Scientist: The target is the transcriptional regulator MraZ from Sphingobacteriaceae: MSFLIGEYECKMDTKGRMVLPAALKRQLPDVEREGLVINRGFEKHLVIYTREEWNAITARLAQLNQYVEKNRMFIRSFTRGATELSLDAAGRVLLPKSLLEYSGITGEVVLACQVNKIEVWSKDGYEDFMNGDLGEDFSALAEQVMGGFDLGGLANG

The starting minibinder is: GDQEVLDIAESLDTDEAWRFFDRMFTYLANKVYLAEKAGDAEAEARYERMYLQLMRAFDEYLRRQQ

Co-folded model of the target and the binder:
């Protein structure tokens, strides 16, 4: 599996457009034909998916038992506001205003690749996330749980 | 390990479970990136393996929710 790699600092204009970095675009060979899907992240950020990855996510959502109300509510909430992005002739994407308002993104943007998706952050929000939202308590839990993977679970028993 | 991840996720409501997985994926992806920037090939490979293991745990979680 090839990982999407890199962090890219971009500037977004006052209309919500930004140029997709060339190094990132080269990792997305189908982007001009298929476009991208942008949606809300779980934090104060946005997530860009390839069409292929968005289809995989919706297939995973479809596995949830829809007779369970919490599952139906989650599916609706998760998919609400998902918007198609297309590159214009200058290689720019236009970020929807409602998603920019949700995320607080203005001006300076960080695109952070995460294997099969691209997170979109305000620069300040990304710095806060790196310093705070995955804070010491969550980091300790993650290492405890993921350390079990490395040790086959035996050390944490 | 897989059971600890599944135990945590299954104790949560659907939205909280997906947020938990998202935070775990985000943590590991950040570790892969930092290891790559540091030139630490062993750490990079280790966190990549952990990321793939988490993906399998997530797919198992979804299977159990059917």

Colleague: All structures and outcomes here come from computed predictions, and none from measured binding.

Scientist: What happens with E48M+Y51W in the binder's third helix?

Colleague: E48 rests against target F3, and Y51 against target V115. The mutant is predicted to bind far more weakly than the start, which remains the running best. Both changes add hydrophobic surface and one removes a charge, but the model cannot place this binder reliably, so there are no contacts to explain the loss.

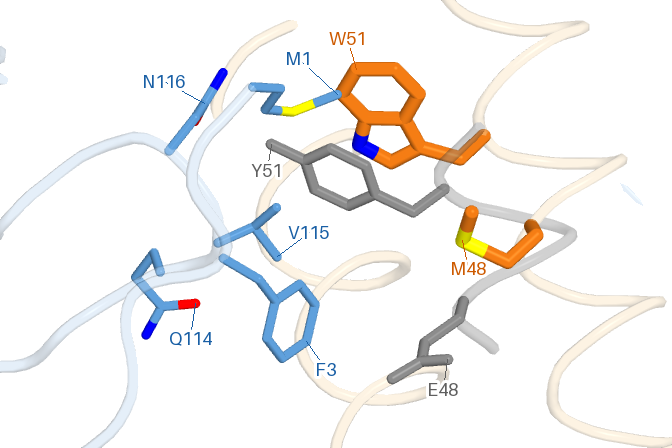
Binder changes E48M+Y51W near target F3, V115 and N116, with old side chains gray, new ones orange and target residues blue. Only one of the repeated predictions is pictured each time, with dashes for its possible hydrogen bonds; some don't hold up in repeat predictions, and the text doesn't count them.

Scientist: How about M24I+Y33H, in the second helix?

Colleague: M24 sits among target F138, A142, V145 and M146, while Y33 lies against target G6 and E7. This is a predicted loss. I24 keeps only F138 and M146, and H33 touches target I5 and hydrogen-bonds to the backbone of target C113. Branched isoleucine may fill the hydrophobic patch less well than long, flexible methionine, though either change could contribute.

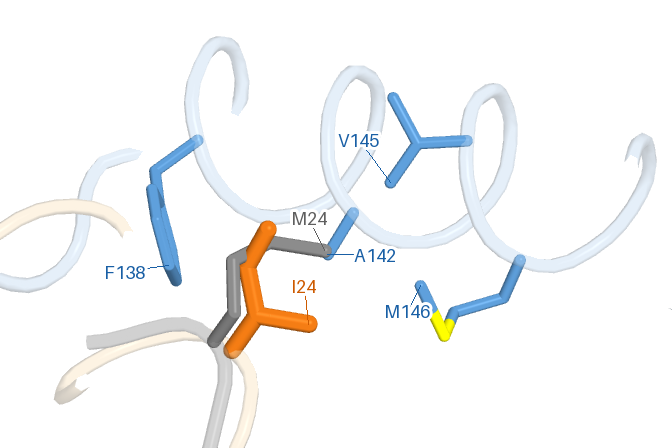
Binder change M24I beside target F138, A142, V145 and M146.

Scientist: And D59W+Q65Y, toward the end of the third helix?

Colleague: D59 forms a salt bridge with target R60. Q65 touches target L64 and shares a backbone hydrogen bond with target N65. Predicted binding is much weaker, and no dependable arrangement emerges. Losing the charge pair while making room for two large rings is a plausible cause.

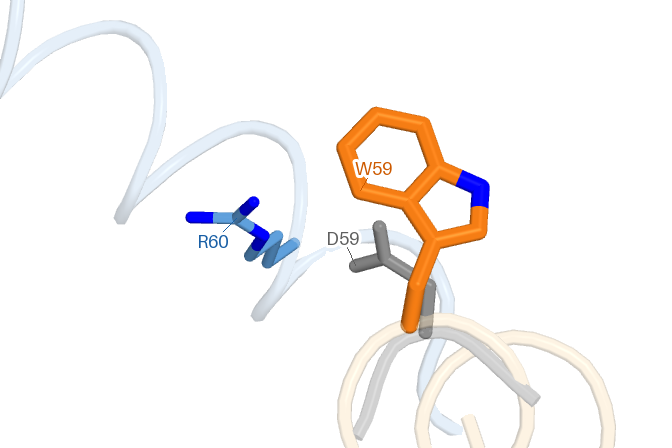
Binder change D59W beside target R60, with the mutant laid onto the earlier design's pose.

Scientist: What does D13W+A57P do?

Colleague: D13, in a binder loop, makes a salt bridge with target K70, and A57 in the third helix only grazes target F149. Predicted binding is about the same, so neither change is kept. W13 lies against K70, and P57 has no lasting target contact. Packing along the lysine's carbon chain may make up for the lost salt bridge.

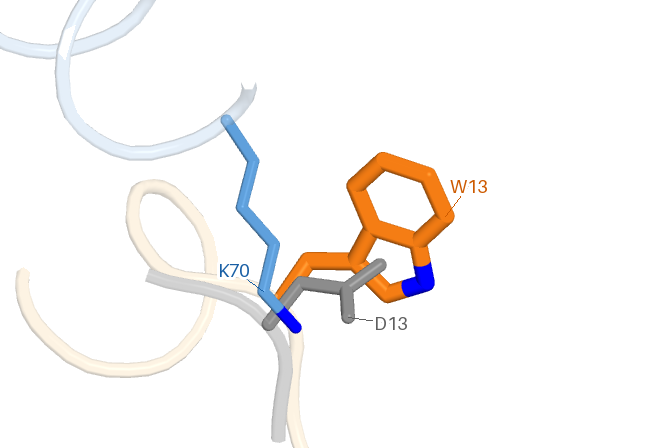
Binder change D13W beside target K70.

Scientist: What about T14R+D22E, both in the second helix?

Colleague: T14 hydrogen-bonds to target N71 and nestles against it and target F74. D22 touches target F42 and pairs with target K117, close to the target's negatively charged E119. The result is a large predicted loss, with no trustworthy placement. Both replacements are longer, so they may overrun sites that suit short side chains, even though position 22 keeps its charge.

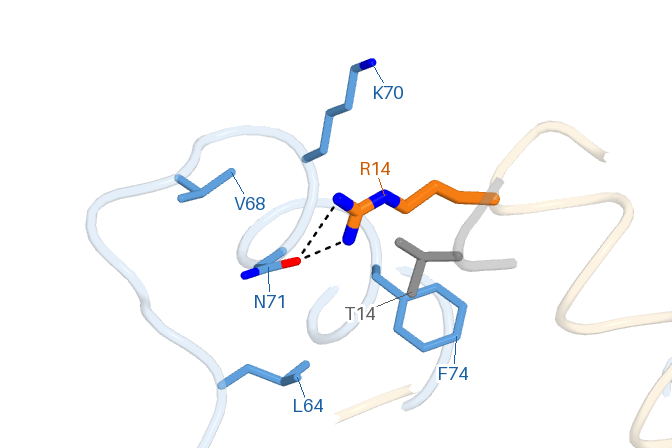
Binder change T14R near target K70, N71 and F74.

Scientist: And R19P+Y33N, in the same helix?

Colleague: R19 leans on target F42 and forms a salt bridge with target E43; Y33 meets target G6 and E7. The prediction hardly moves, and the start stays the running best. P19 still touches F42, while N33 hydrogen-bonds to the target backbone at G6 and C113. Those bonds may offset the missing salt bridge and a hydrogen bond lost between binder T26 and target Q114.

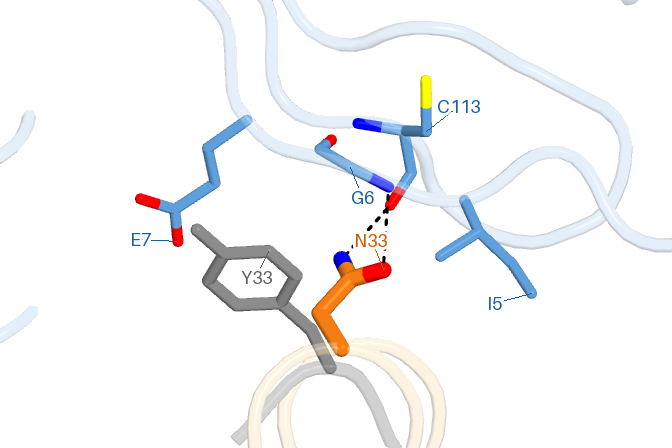
Binder change Y33N near target I5, G6, E7 and C113.

Scientist: How does R23M+K31E fare?

Colleague: Both sit in the second helix. R23 pairs with target E43 and rests on target F138, whereas K31 only brushes target E143. This mutant is predicted to bind more weakly. M23 touches target L134 and F138, E31 has no stable partner, and binder M24 trades target F138 for L141. Removing two positive charges and adding a negative one may be unfavorable beside these target glutamates.

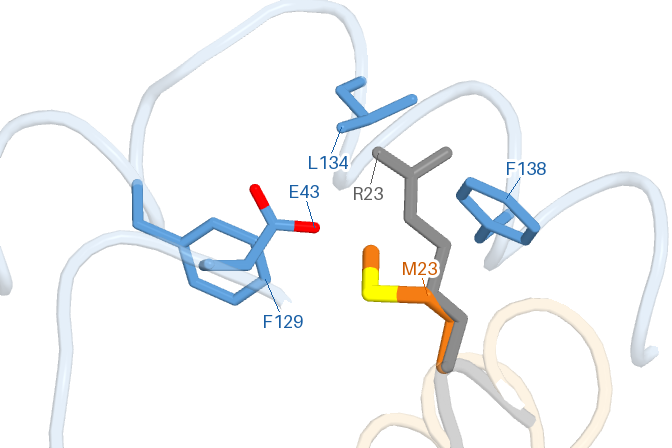
Binder change R23M near target E43, L134 and F138.

Scientist: What of T14Y+R23V?

Colleague: These replace the threonine against target N71 and F74 and the arginine against target E43 and F138. Modelled binding falls sharply, and the binder's position becomes uncertain. Tyrosine may be too bulky at 14, and valine lacks arginine's reach and charge, but the two effects cannot be separated.

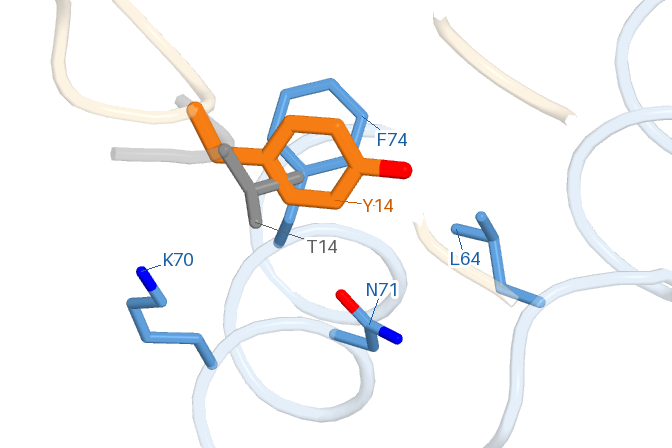
Binder change T14Y near target L64, K70, N71 and F74.

Scientist: And R23P+L62V?

Colleague: R23 again starts beside target E43 and F138, and L62 in the third helix lies against target R60. The predicted loss is large, with no reliable complex to inspect. Proline removes the long charged side chain and could distort the middle of the second helix, although valine's share is unknown.

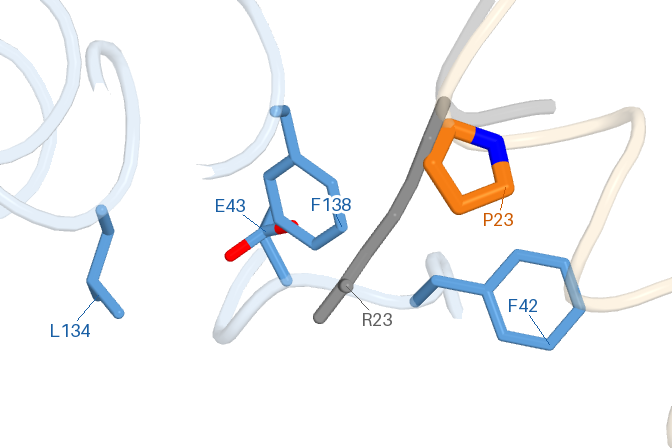
Binder change R23P near target F42, E43, L134 and F138.

Scientist: What happens with D13W+K31H?

Colleague: D13 has its salt bridge to target K70, and K31 its glancing contact with target E143. Predicted binding is essentially unchanged, and the pair is not carried forward. W13 again rests on K70, H31 makes no persistent contact, and binder Y33 picks up target I5. Both mutants containing D13W suggest that this salt bridge is dispensable.

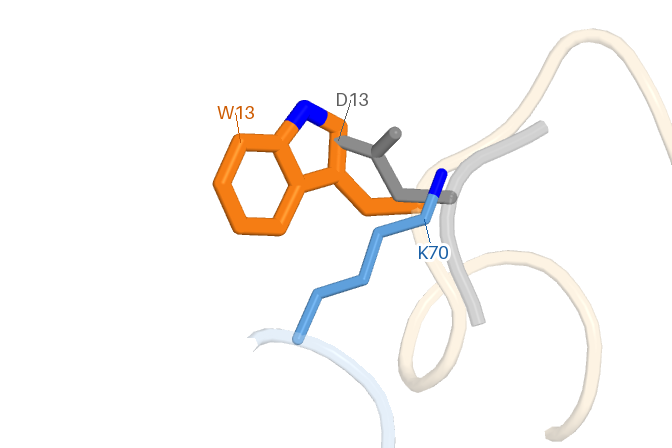
Binder change D13W next to target K70.

Scientist: How about A29L+F58V?

Colleague: A29 in the second helix sits against target Q114, and F58 in the third against target R60. The pair is predicted to bind more weakly than the start, and its placement is unresolved. Leucine might crowd a spot sized for alanine, while valine gives up the flat ring that can lie along an arginine.

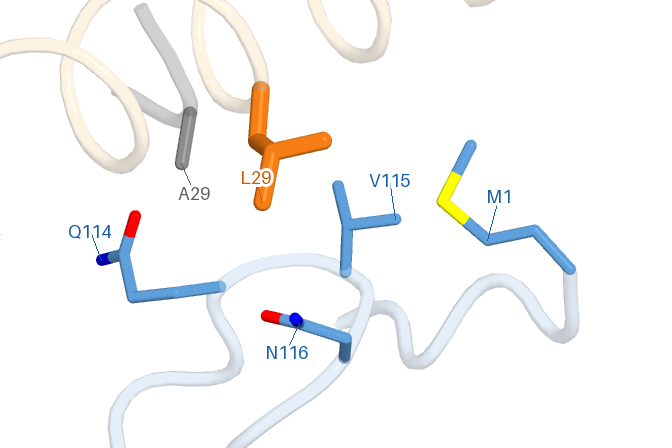
Binder change A29L near target Q114, V115 and N116.

Scientist: What does D15Y+Y51W do?

Colleague: D15 in the second helix touches target F74, and Y51 touches target V115. This mutant is predicted to bind far more tightly and becomes the running best. Y15 reaches target F42 as well as F74, while W51 spreads over target M1, F3, V115 and N116. Binder N30 gains a hydrogen bond to target Q114, and binder R49 a salt bridge to target D150, while binder D13 loses its bridge to target K70.

Tyrosine probably suits two phenylalanines better than a charged aspartate does, and tryptophan offers a broader packing surface. Still, Y51W was part of a large predicted loss alongside E48M, so its value may depend on its companions.

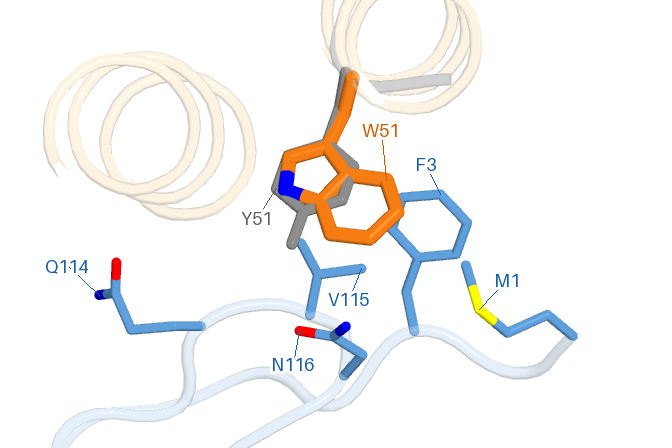
Binder change Y51W near target M1, F3, V115 and N116.

Scientist: On that new running best, what about G1D+T26S?

Colleague: G1, at the binder's tip, shares a backbone hydrogen bond with target V145, and T26 in the second helix touches target L134. The prediction is about level, so neither is kept. D1 retains the backbone bond, which needs no particular side chain, and touches target G148. S26 hydrogen-bonds to target Q114 as binder N30 stops doing so, perhaps an even trade.

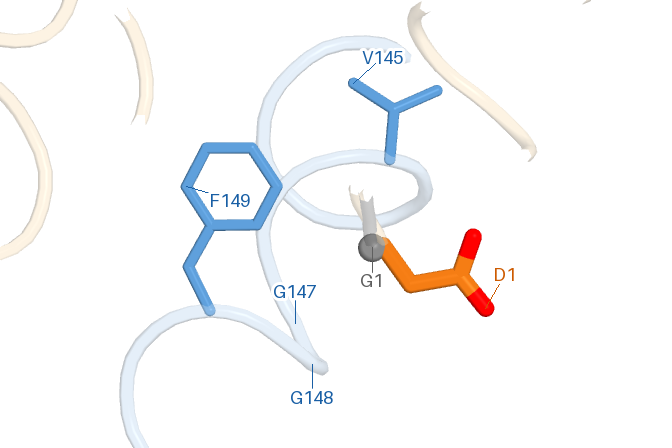
Binder change G1D near target V145, G148 and F149.

Scientist: And I8L+R63Y?

Colleague: I8 in the first helix skims target L141 and V145, and R63 in the third just reaches target Q63. There is no clear predicted gain or loss, and the running best stands. L8 grazes V145, and Y63 stays marginal at Q63. Both positions seem too peripheral for these swaps to matter.

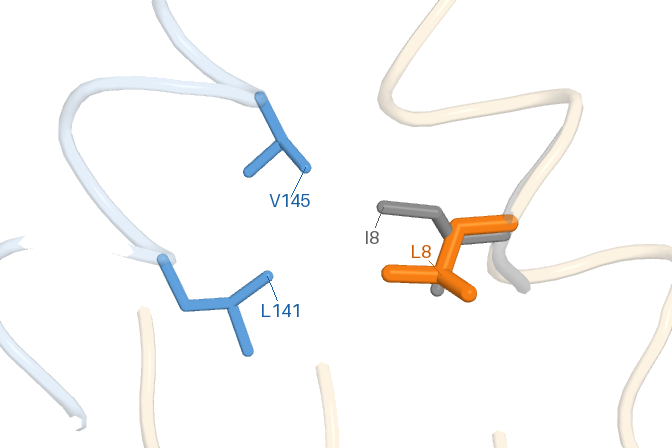
Binder change I8L near target L141 and V145.

Scientist: How does Q53F+Q66S compare?

Colleague: Q53 in the third helix lies against target F149, and the binder's terminal Q66 against target Q63. Expected binding stays about where it was, so these are left behind. F53 still meets F149, while S66 only brushes target Q63 and N65. The added ring finds no new partner, which may be why the pair brings no benefit.

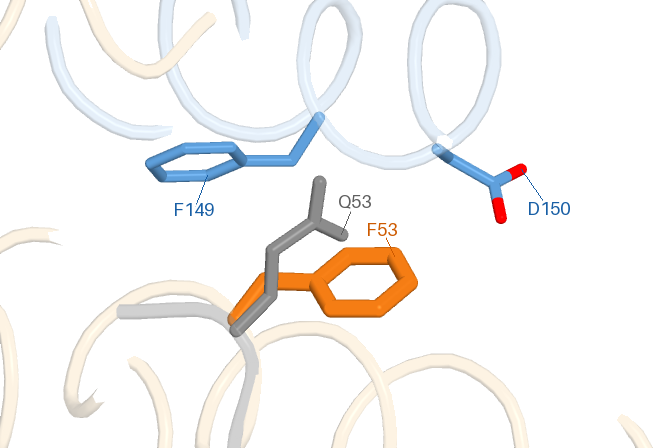
Binder change Q53F beside target F149 and D150.

Scientist: What about E48M+L62V?

Colleague: In the running best, E48 touches target F3, and L62 touches target R60 and Q63. This is a predicted gain, and both changes are kept. M48 spans target F3 and V115, while V62 keeps both of leucine's partners. Binder T14 regains its packing against target N71, and binder Q65 its contacts with target L64 and N65.

Methionine plausibly suits that hydrophobic patch better than glutamate, though neither change is isolated. This binder also contains E48M+Y51W, a large predicted loss on the starting sequence, and the contacts do not explain the reversal.

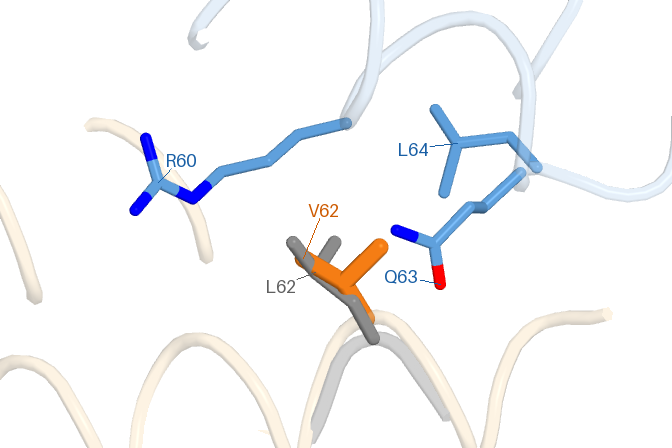
Binder change L62V near target R60, Q63 and L64.

Scientist: Which design is best overall?

Colleague: The one carrying D15Y+E48M+Y51W+L62V, which has a confidently modelled interface and is predicted to bind far more tightly than the start: GDQEVLDIAESLDTYEAWRFFDRMFTYLANKVYLAEKAGDAEAEARYMRMWLQLMRAFDEYVRRQQ

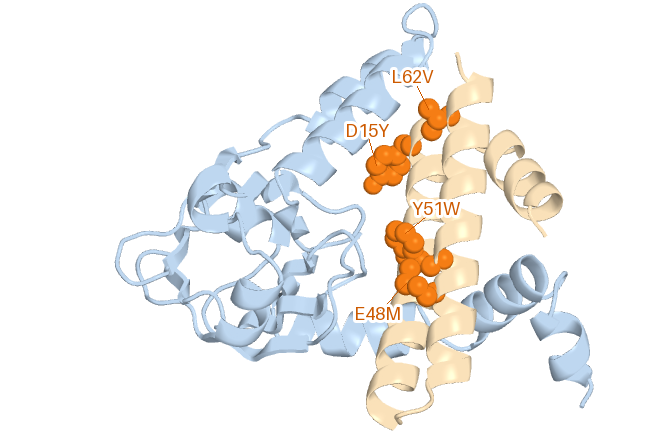
The final complex, with the target pale blue, the binder pale orange and the side chains that differ from the start as orange spheres.

Scientist: So what does this target want from a binder?

Colleague: The predictions favor hydrophobic packing from the binder's second and third helices. That means aromatic Y15 and W18 against target F42 and F74, flexible M24 among target F138, A142, V145 and M146, and M48 with W51 over target F3, V115 and N116. Binder Y27 adds packing and a hydrogen bond at target E143, and valine suffices at binder position 62.

Around these, they favor short polar side chains with matching partners: binder T14 with target N71, binder D22 with target K117, binder N30 with target Q114, and binder D59 with target R60. They also favor keeping the binder's long, charged R23, small A29 and aromatic F58, while its positions 1, 8, 13, 63 and 66 appear tolerant.

Predicted losses accompany large side chains at binder positions 14, 29 or 59, isoleucine at 24, and every replacement tried at 23. Since the changes all come in pairs, these cautions are inferences, and a change that accompanies a predicted loss in one sequence can belong to a predicted gain in another.